Client: My target is an RHS repeat protein from Vibrio coralliilyticus, possibly just one domain.

Target sequence: MTRHQYDEAGRLAFDIDGLNYATGYEYDAAHRVIRTTRYAKPVTGGEWLTASAANRVSESVYDAQGRLRFTISEKGEVSERGYDPMGRVTHTIRYDESVALADRSEAAMAAFKAKLAQEVQAGRVRSELSVFDALGRLRFELDGEGYLVEYHYNRHSEKSRKKEYVNNQALQAALEAVRRQDSTL

Starting 70-residue minibinder: MLKTARVTIRAEDREKSFTMTYDEDASLEFIAQNMLFGILQQLVLHDISLGSPIEIIIERDGKEEEINLN

Here is the predicted structure of the unmutated complex.
Amino acid sequence: MTRHQYDEAGRLAFDIDGLNYATGYEYDAAHRVIRTTRYAKPVTGGEWLTASAANRVSESVYDAQGRLRFTISEKGEVSERGYDPMGRVTHTIRYDESVALADRSEAAMAAFKAKLAQEVQAGRVRSELSVFDALGRLRFELDGEGYLVEYHYNRHSEKSRKKEYVNNQALQAALEAVRRQDSTL
Amino acid sequence: MLKTARVTIRAEDREKSFTMTYDEDASLEFIAQNMLFGILQQLVLHDISLGSPIEIIIERDGKEEEINLN
């Protein structure tokens, strides 16, 4: 038997499953879910809302346009999304190391972003790309394993697939080999 | 620090060039990913398939490197 409890604004606050375990939701001022908590204790104990390291918490961080930018899994795994002007996800960056968001203060957010920038600088990330054709169909995809996939479509929009391995190490080595400091801009 | 590179794609007896800016302090993985994104957009724009050999020439600081995409 599943129960739902709502906050004063009419938004789902808790979803209680048939075993009396709750999932809680927190929102920002735009009514977007920013935190989901799976509580470790059943609601029958009365102490189930008490902060606990055993609770499973995930976070969502949005950009200035209201689009999802970062997600932080219950295990601290961070993913980041980049968008094209049409609002489609074209970049996904997955961080190899866990990075915590301490709270939503301006200082904590800045520290979180600075740490992620350090991880990108260090190359401790895995990246996925999506490139679309003029009709909005997926044309190329770079998966997180480094494979570049090409999609072709017949007149019925039935796709076929060709998988190519991108020599990413050669591209990186070429960039390193010609990297020089010039006075520019 | 932002730097500029000229990227040339040679494929199917065609040659197309574009420039990009990049943060030289970013990881090579991030720089390469952004450059690859731009290259793939050019392939879409010019209807070039990975089924043919694709040569990439990266030029910066008076030097160039050549790689094969596929």
């Amino acid at each position: 038997m599943t129960r739902h409890q709502y906050d004063e604004a009419g938004r789902l606050a808790f979803d209680i499953d048939g075993l009396n375990y709750a999932t809680g939701y927190e929102y920002d001022a735009a009514h977007r879910v920013i935190r989901t908590t799976r509580y470790a204790k059943p609601v029958t104990g009365g102490e189930w809302l008490t902060a606990s390291a055993a609770n499973r918490v995930s976070e969502s961080v949005y950009d200035a346009q209201g689009r999802l930018r970062f997600t932080i899994s219950e295990k601290g795994e961070v993913s980041e999304r980049g968008y094209d002007p049409m609002g489609r996800v074209t970049h996904t960056i997955r961080y190899d190391e866990s990075v915590a968001l301490a709270d939503r203060s301006e200082a904590a957010m800045a520290a979180f972003k600075a740490k992620l920038a350090q991880e990108v600088q260090a190359g401790r990330v895995r990246s996925e790309l999506s490139v679309f054709d003029a009709l909005g169909r997926l044309r190329f995809e770079l998966d997180g394993e480094g494979y570049l996939v090409e999609y072709h479509y017949n007149r019925h929009s039935e796709k076929s697939r060709k998988k190519e391995y991108v020599n990413n190490q050669a591209l990186q080595a070429a960039l390193e080999a010609v990297r020089r400091q010039d006075s520019t801009l | 620090m932002l730097k500029t590179a000229r990227v040339t794609i040679r494929a199917e007896d065609r040659e197309k060039s574009f420039t990009m800016t990049y943060d030289e302090d970013a990881s090579l993985e991030f720089i390469a990913q952004n450059m690859l994104f731009g290259i793939l957009q050019q392939l879409v724009l010019h209807d070039i398939s990975l089924g043919s050999p694709i040569e990439i020439i990266i030029e910066r600081d008076g030097k160039e490197e050549e790689i094969n995409l596929n």

Where does it sit?

Consultant: Its helix lies across the target's strands, beside a target helix. The structures and binding effects here are plausible, but computed rather than measured.

Client: I'll name binder positions first, then their target partners. Take glutamate 29 to glutamine and glutamine 33 to lysine, in the helix. Glu29 grazes Gln172; Gln33 hydrogen-bonds to Ser127 and touches Leu129. True or false: this mutant should favor binding.

Consultant: False; predicted binding is about unchanged, so the start remains the baseline. Lys33 keeps both partners, which probably explains the tie.

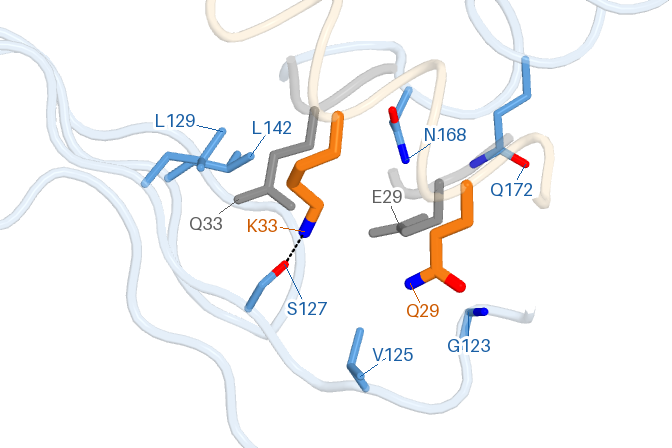
Glutamine 33 to lysine and glutamate 29 to glutamine near Ser127 and Gln172, with old side chains gray, new ones orange and target residues blue. In every panel, a dashed line is a polar contact in that particular model; the discussion ignores those that don't recur across predictions.

Client: Next, leucine 2 to phenylalanine, glutamate 29 to aspartate and phenylalanine 37 to methionine. Leu2 has no steady partner; helical Phe37 rests against Thr90, His91, Leu129 and Val131. The predicted consequence?

Consultant: Decline. Asp29 hydrogen-bonds to Gln172, but Met37 loses Thr90 and His91. A flexible chain may cover that patch less well than a ring.

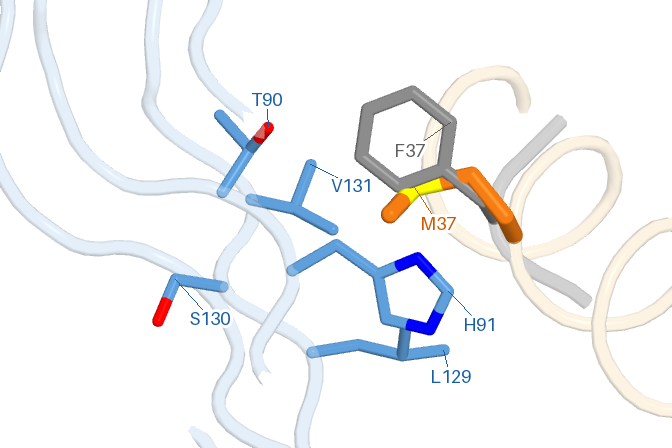
Phenylalanine 37 to methionine, beside target Thr90, His91 and Val131.

Client: Would alanine 26 to proline, phenylalanine 37 to valine and serine 49 to alanine be preferred over the baseline? In the loops, Ala26 grazes Gln121 and Ser49 hydrogen-bonds to Glu150.

Consultant: No, the baseline is predicted to bind far better. No reliable placement emerges, so contacts cannot explain why.

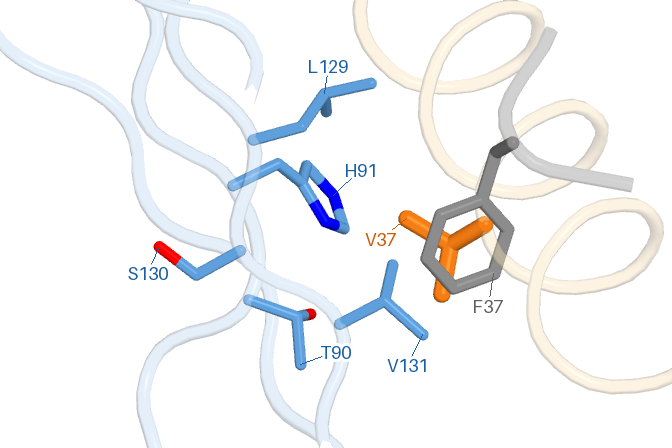
Phenylalanine 37 to valine, with target His91, Leu129 and Val131.

Client: Consider leucine 28 to arginine, alanine 32 to methionine and phenylalanine 37 to tyrosine. Along the helix, Leu28 touches Leu175 and Arg179, and Ala32 touches Leu171. Gain, loss or neutral?

Consultant: A predicted loss. Arg28 sits near Arg179, Met32 moves to Leu175, and Tyr37 loses His91. Charge repulsion or added bulk could be responsible.

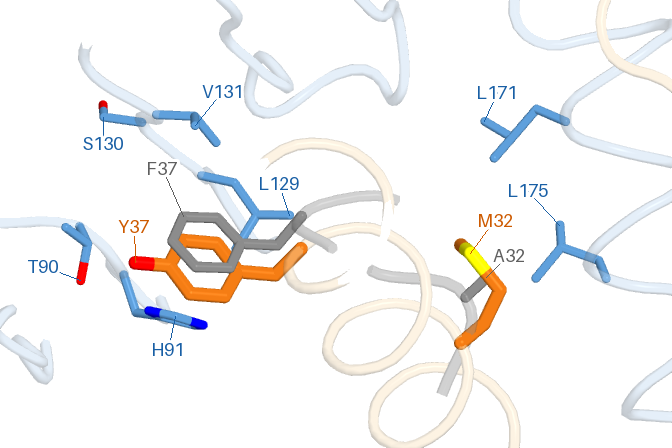
Phenylalanine 37 to tyrosine and alanine 32 to methionine, with target His91, Leu171 and Leu175.

Client: Now alanine 32 to glycine, aspartate 61 to glutamate and glutamate 64 to aspartate. Loop residue Asp61 skims Arg180, and strand residue Glu64 skims Val178. True or false: these should favor binding.

Consultant: False; they are expected to disfavor it. Gly32 hardly reaches Leu171, and neither acid holds a contact. Glycine may also loosen the helix.

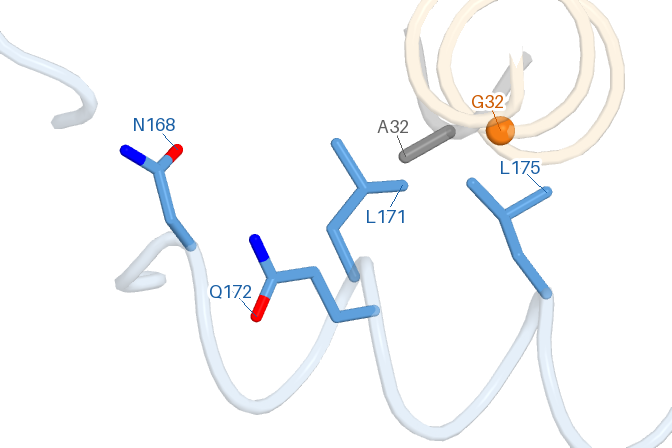
Alanine 32 to glycine, facing target Leu171 and Leu175.

Client: A verdict on glutamate 29 to glycine, serine 49 to phenylalanine and leucine 69 to arginine? Ser49 bonds to Glu150, while Leu69, near the chain's end, brushes Val166.

Consultant: Decline, predicted to be large. The binder shifts, and Phe49 lies against Arg139, Glu150 and His152 without serine's hydrogen bond. That loss, or glycine in the helix, may be costly.

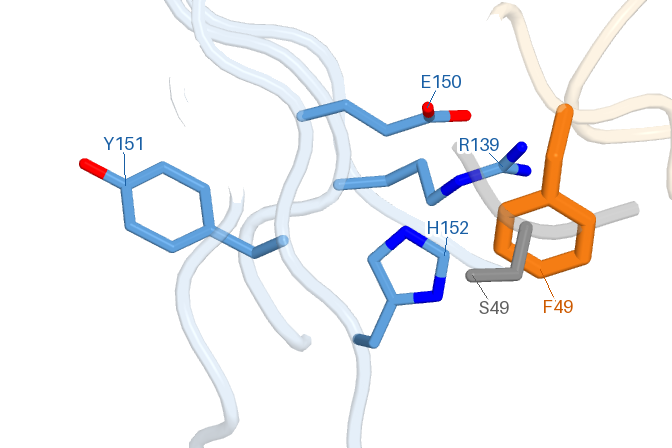
Serine 49 to phenylalanine, near target Arg139, Glu150 and His152.

Client: Take glutamine 33 to lysine, valine 44 to alanine and leucine 50 to phenylalanine. Helical Val44 touches Asp133, Arg139 and Phe140; loop residue Leu50 lies against Phe140 and Leu148. Is this mutant preferred?

Consultant: Yes, it is predicted to bind better and becomes the baseline. Phe50 keeps those partners and adds Val166, Lys33 adds Leu142, and Ala44 retains Arg139 and Phe140. Binder Asp47 gains a salt bridge to Arg139. The ring plausibly fills the hydrophobic patch better, though no substitution is isolated.

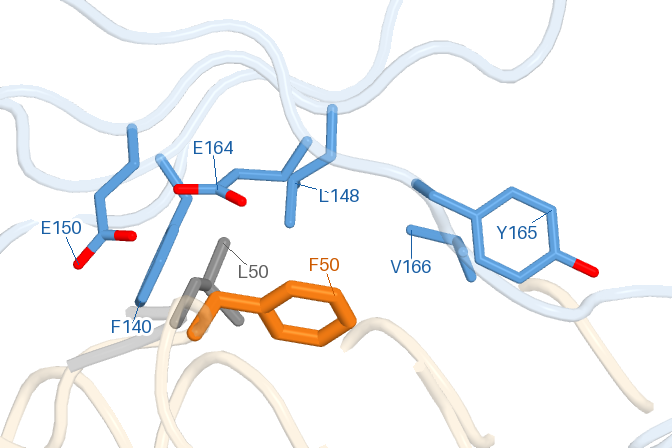
Leucine 50 to phenylalanine, among target Phe140, Leu148 and Val166.

Client: Then aspartate 25 to glutamate, isoleucine 31 to leucine and phenylalanine 37 to isoleucine. Loop residue Asp25 now lacks a steady partner; helical Ile31 touches Leu175. How would you label it?

Consultant: A large computed loss. Leu31 loses contact and Ile37 only grazes Val131, suggesting that shape matters as well as hydrophobicity.

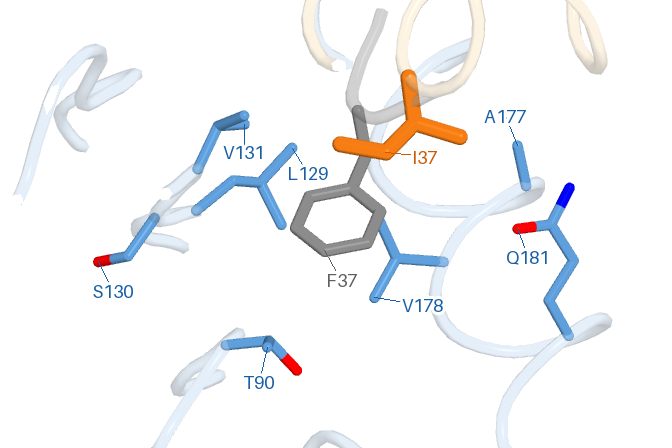
Phenylalanine 37 to isoleucine, with target Thr90, Leu129 and Val131.

Client: Consider alanine 44 to tyrosine and isoleucine 48 to glutamate. Ala44 rests on Arg139 and Phe140, which loop residue Ile48 brushes. True or false: binding should benefit.

Consultant: False; predicted binding suffers greatly, with no trustworthy placement to interpret. Tyrosine might be too bulky where alanine and valine fit.

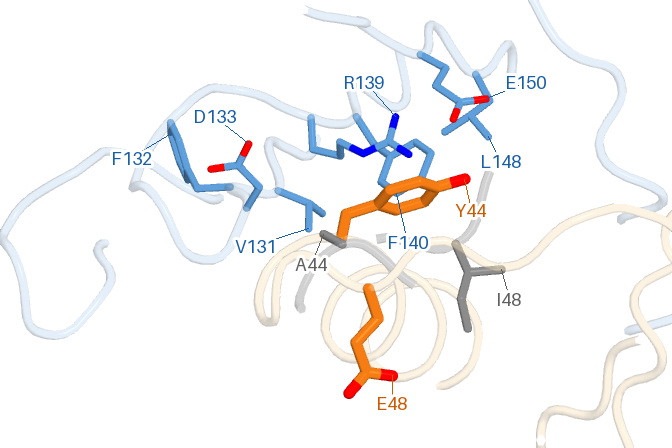
Alanine 44 to tyrosine and isoleucine 48 to glutamate, overlaid on the baseline's pose near target Arg139, Phe140 and Glu150.

Client: What about leucine 2 to glutamate and glycine 51 to glutamate? Leu2, on the first strand, holds no contact; loop residue Gly51 skims Glu150 and Glu164. In a word?

Consultant: Improvement, by prediction, and both join the baseline. Glu2 stays unengaged, while Glu51 forms a salt bridge with Arg161 and a backbone hydrogen bond with Tyr165. These probably outweigh repulsion from target Glu150.

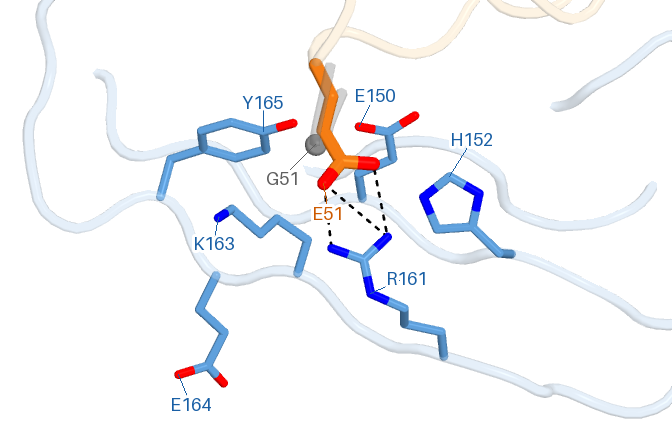
Glycine 51 to glutamate, near target Glu150, Arg161 and Tyr165.

Client: Would phenylalanine 30 to lysine with asparagine 68 to leucine beat that baseline? Helical Phe30 touches Val120 and Gln121; strand residue Asn68 grazes Ala173.

Consultant: No, the baseline is expected to bind better. Leu68 still only grazes, Lys30 holds no contact, and binder Asp23 and Ser27 lose backbone bonds to Gln121. The ring may steady this edge.

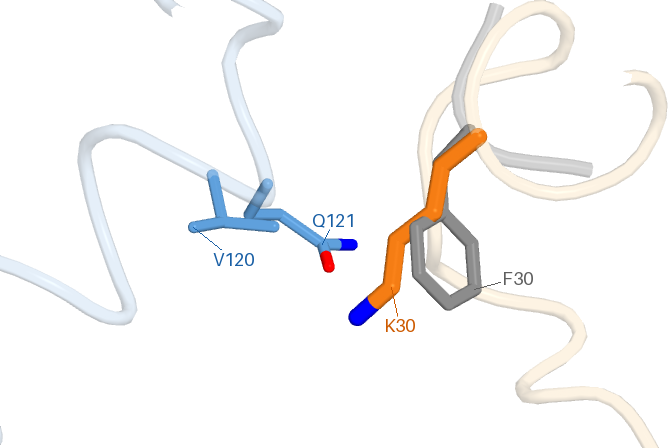
Phenylalanine 30 to lysine, beside target Val120 and Gln121.

Client: Now phenylalanine 37 to serine, phenylalanine 50 to histidine and lysine 63 to serine. The rings cover Val131 and Phe140 respectively; strand residue Lys63 bonds to Gln181 and Ser183. Gain, loss or neutral?

Consultant: A large modelled loss, with the binder repositioned. Ser37 hydrogen-bonds to Thr90, His50 to Glu150 and Glu164, and Ser63 to Gln181. These polar contacts apparently cannot replace hydrophobic burial.

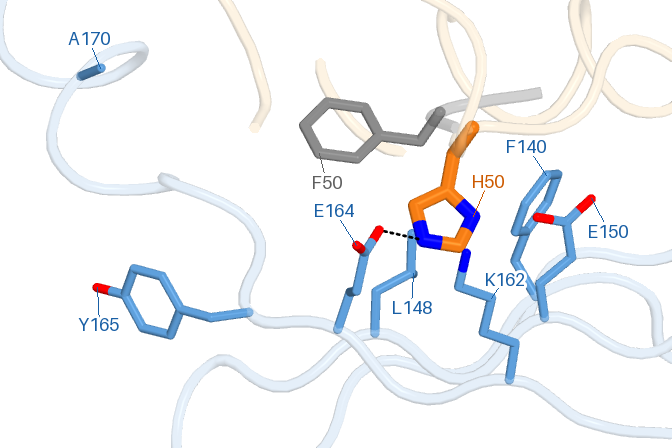
Phenylalanine 50 to histidine, among target Phe140, Glu150 and Glu164.

Client: Take aspartate 47 to glutamine and isoleucine 67 to tyrosine. Loop residue Asp47 pairs with Arg139; strand residue Ile67 touches Ala173 and Ala177. True or false: this should favor binding.

Consultant: False; predicted binding weakens. Neutral Gln47 gives up the salt bridge, and the larger Tyr67 moves to Leu171. Either could contribute.

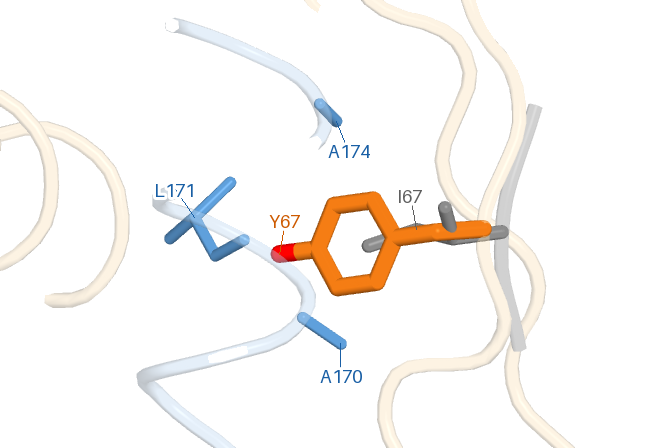
Isoleucine 67 to tyrosine near target Ala170, Leu171 and Ala174, with the old binder overlaid on the new pose.

Client: A verdict on leucine 28 to aspartate, isoleucine 58 to valine and glutamate 65 to lysine? Leu28 touches Val178 and Arg179; on the strands, Ile58 contacts Gln181 and Glu65 pairs with Arg180.

Consultant: None; computed binding is about level, so the baseline stays. Asp28 keeps Val178, Val58 grazes Ala177, and Lys65 trades the salt bridge for a bond to Glu176's backbone. This region seems able to rearrange.

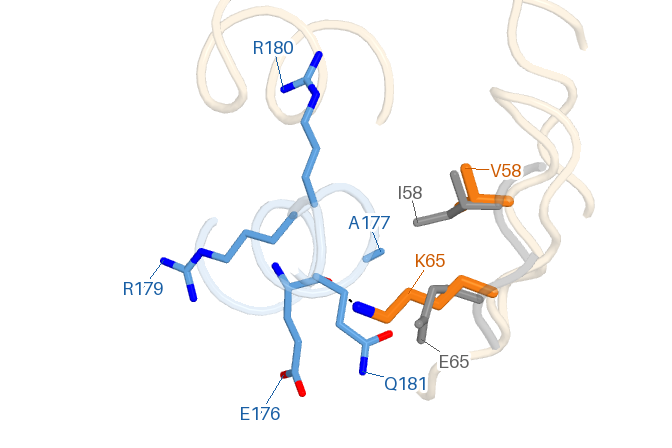
Glutamate 65 to lysine and isoleucine 58 to valine, near target Glu176, Arg180 and Gln181.

Client: Would phenylalanine 37 to leucine with leucine 69 to glutamate be preferred? Phe37 now touches His91, Leu129 and Val131, and Leu69 touches Ala170.

Consultant: No, the baseline's predicted binding is far better. Leu37 keeps only Leu129 and Glu69 disengages, so lost packing is the likely cause.

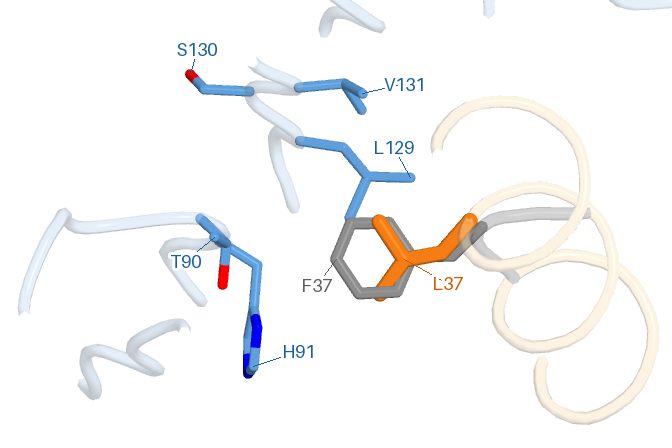
Phenylalanine 37 to leucine, beside target His91, Leu129 and Val131.

Client: Which design comes out best?

Consultant: The one carrying leucine 2 to glutamate, glutamine 33 to lysine, valine 44 to alanine, leucine 50 to phenylalanine and glycine 51 to glutamate. It is predicted to bind far better than the start, with a confidently modelled interface.

Its sequence: MEKTARVTIRAEDREKSFTMTYDEDASLEFIAKNMLFGILQQLALHDISFESPIEIIIERDGKEEEINLN

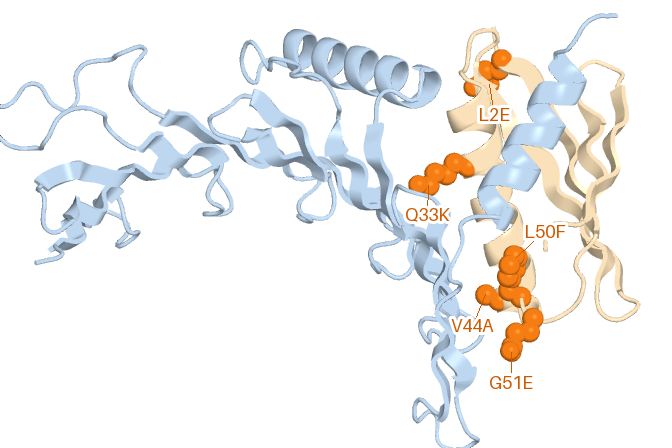
The final complex, with the target pale blue, the binder pale orange and substituted side chains as orange spheres.

Client: So what does this target want?

Consultant: The predictions favor two aromatic anchors: binder Phe37 on target His91, Leu129 and Val131, and binder Phe50 on target Phe140 and Leu148. Every mutant replacing Phe37 fares worse, although each carries other substitutions too.

Around those anchors, they favor a binder with Phe30 against Val120, alanines at 32 and 44, Ser49 bonding to Glu150, and acids at 47 and 51 facing target Arg139 and Arg161. Binder positions 58 and 65 look more forgiving. With the same caution about combined substitutions, they argue against polar anchors, glycine in the helix, and bulky rings at 44 or 49.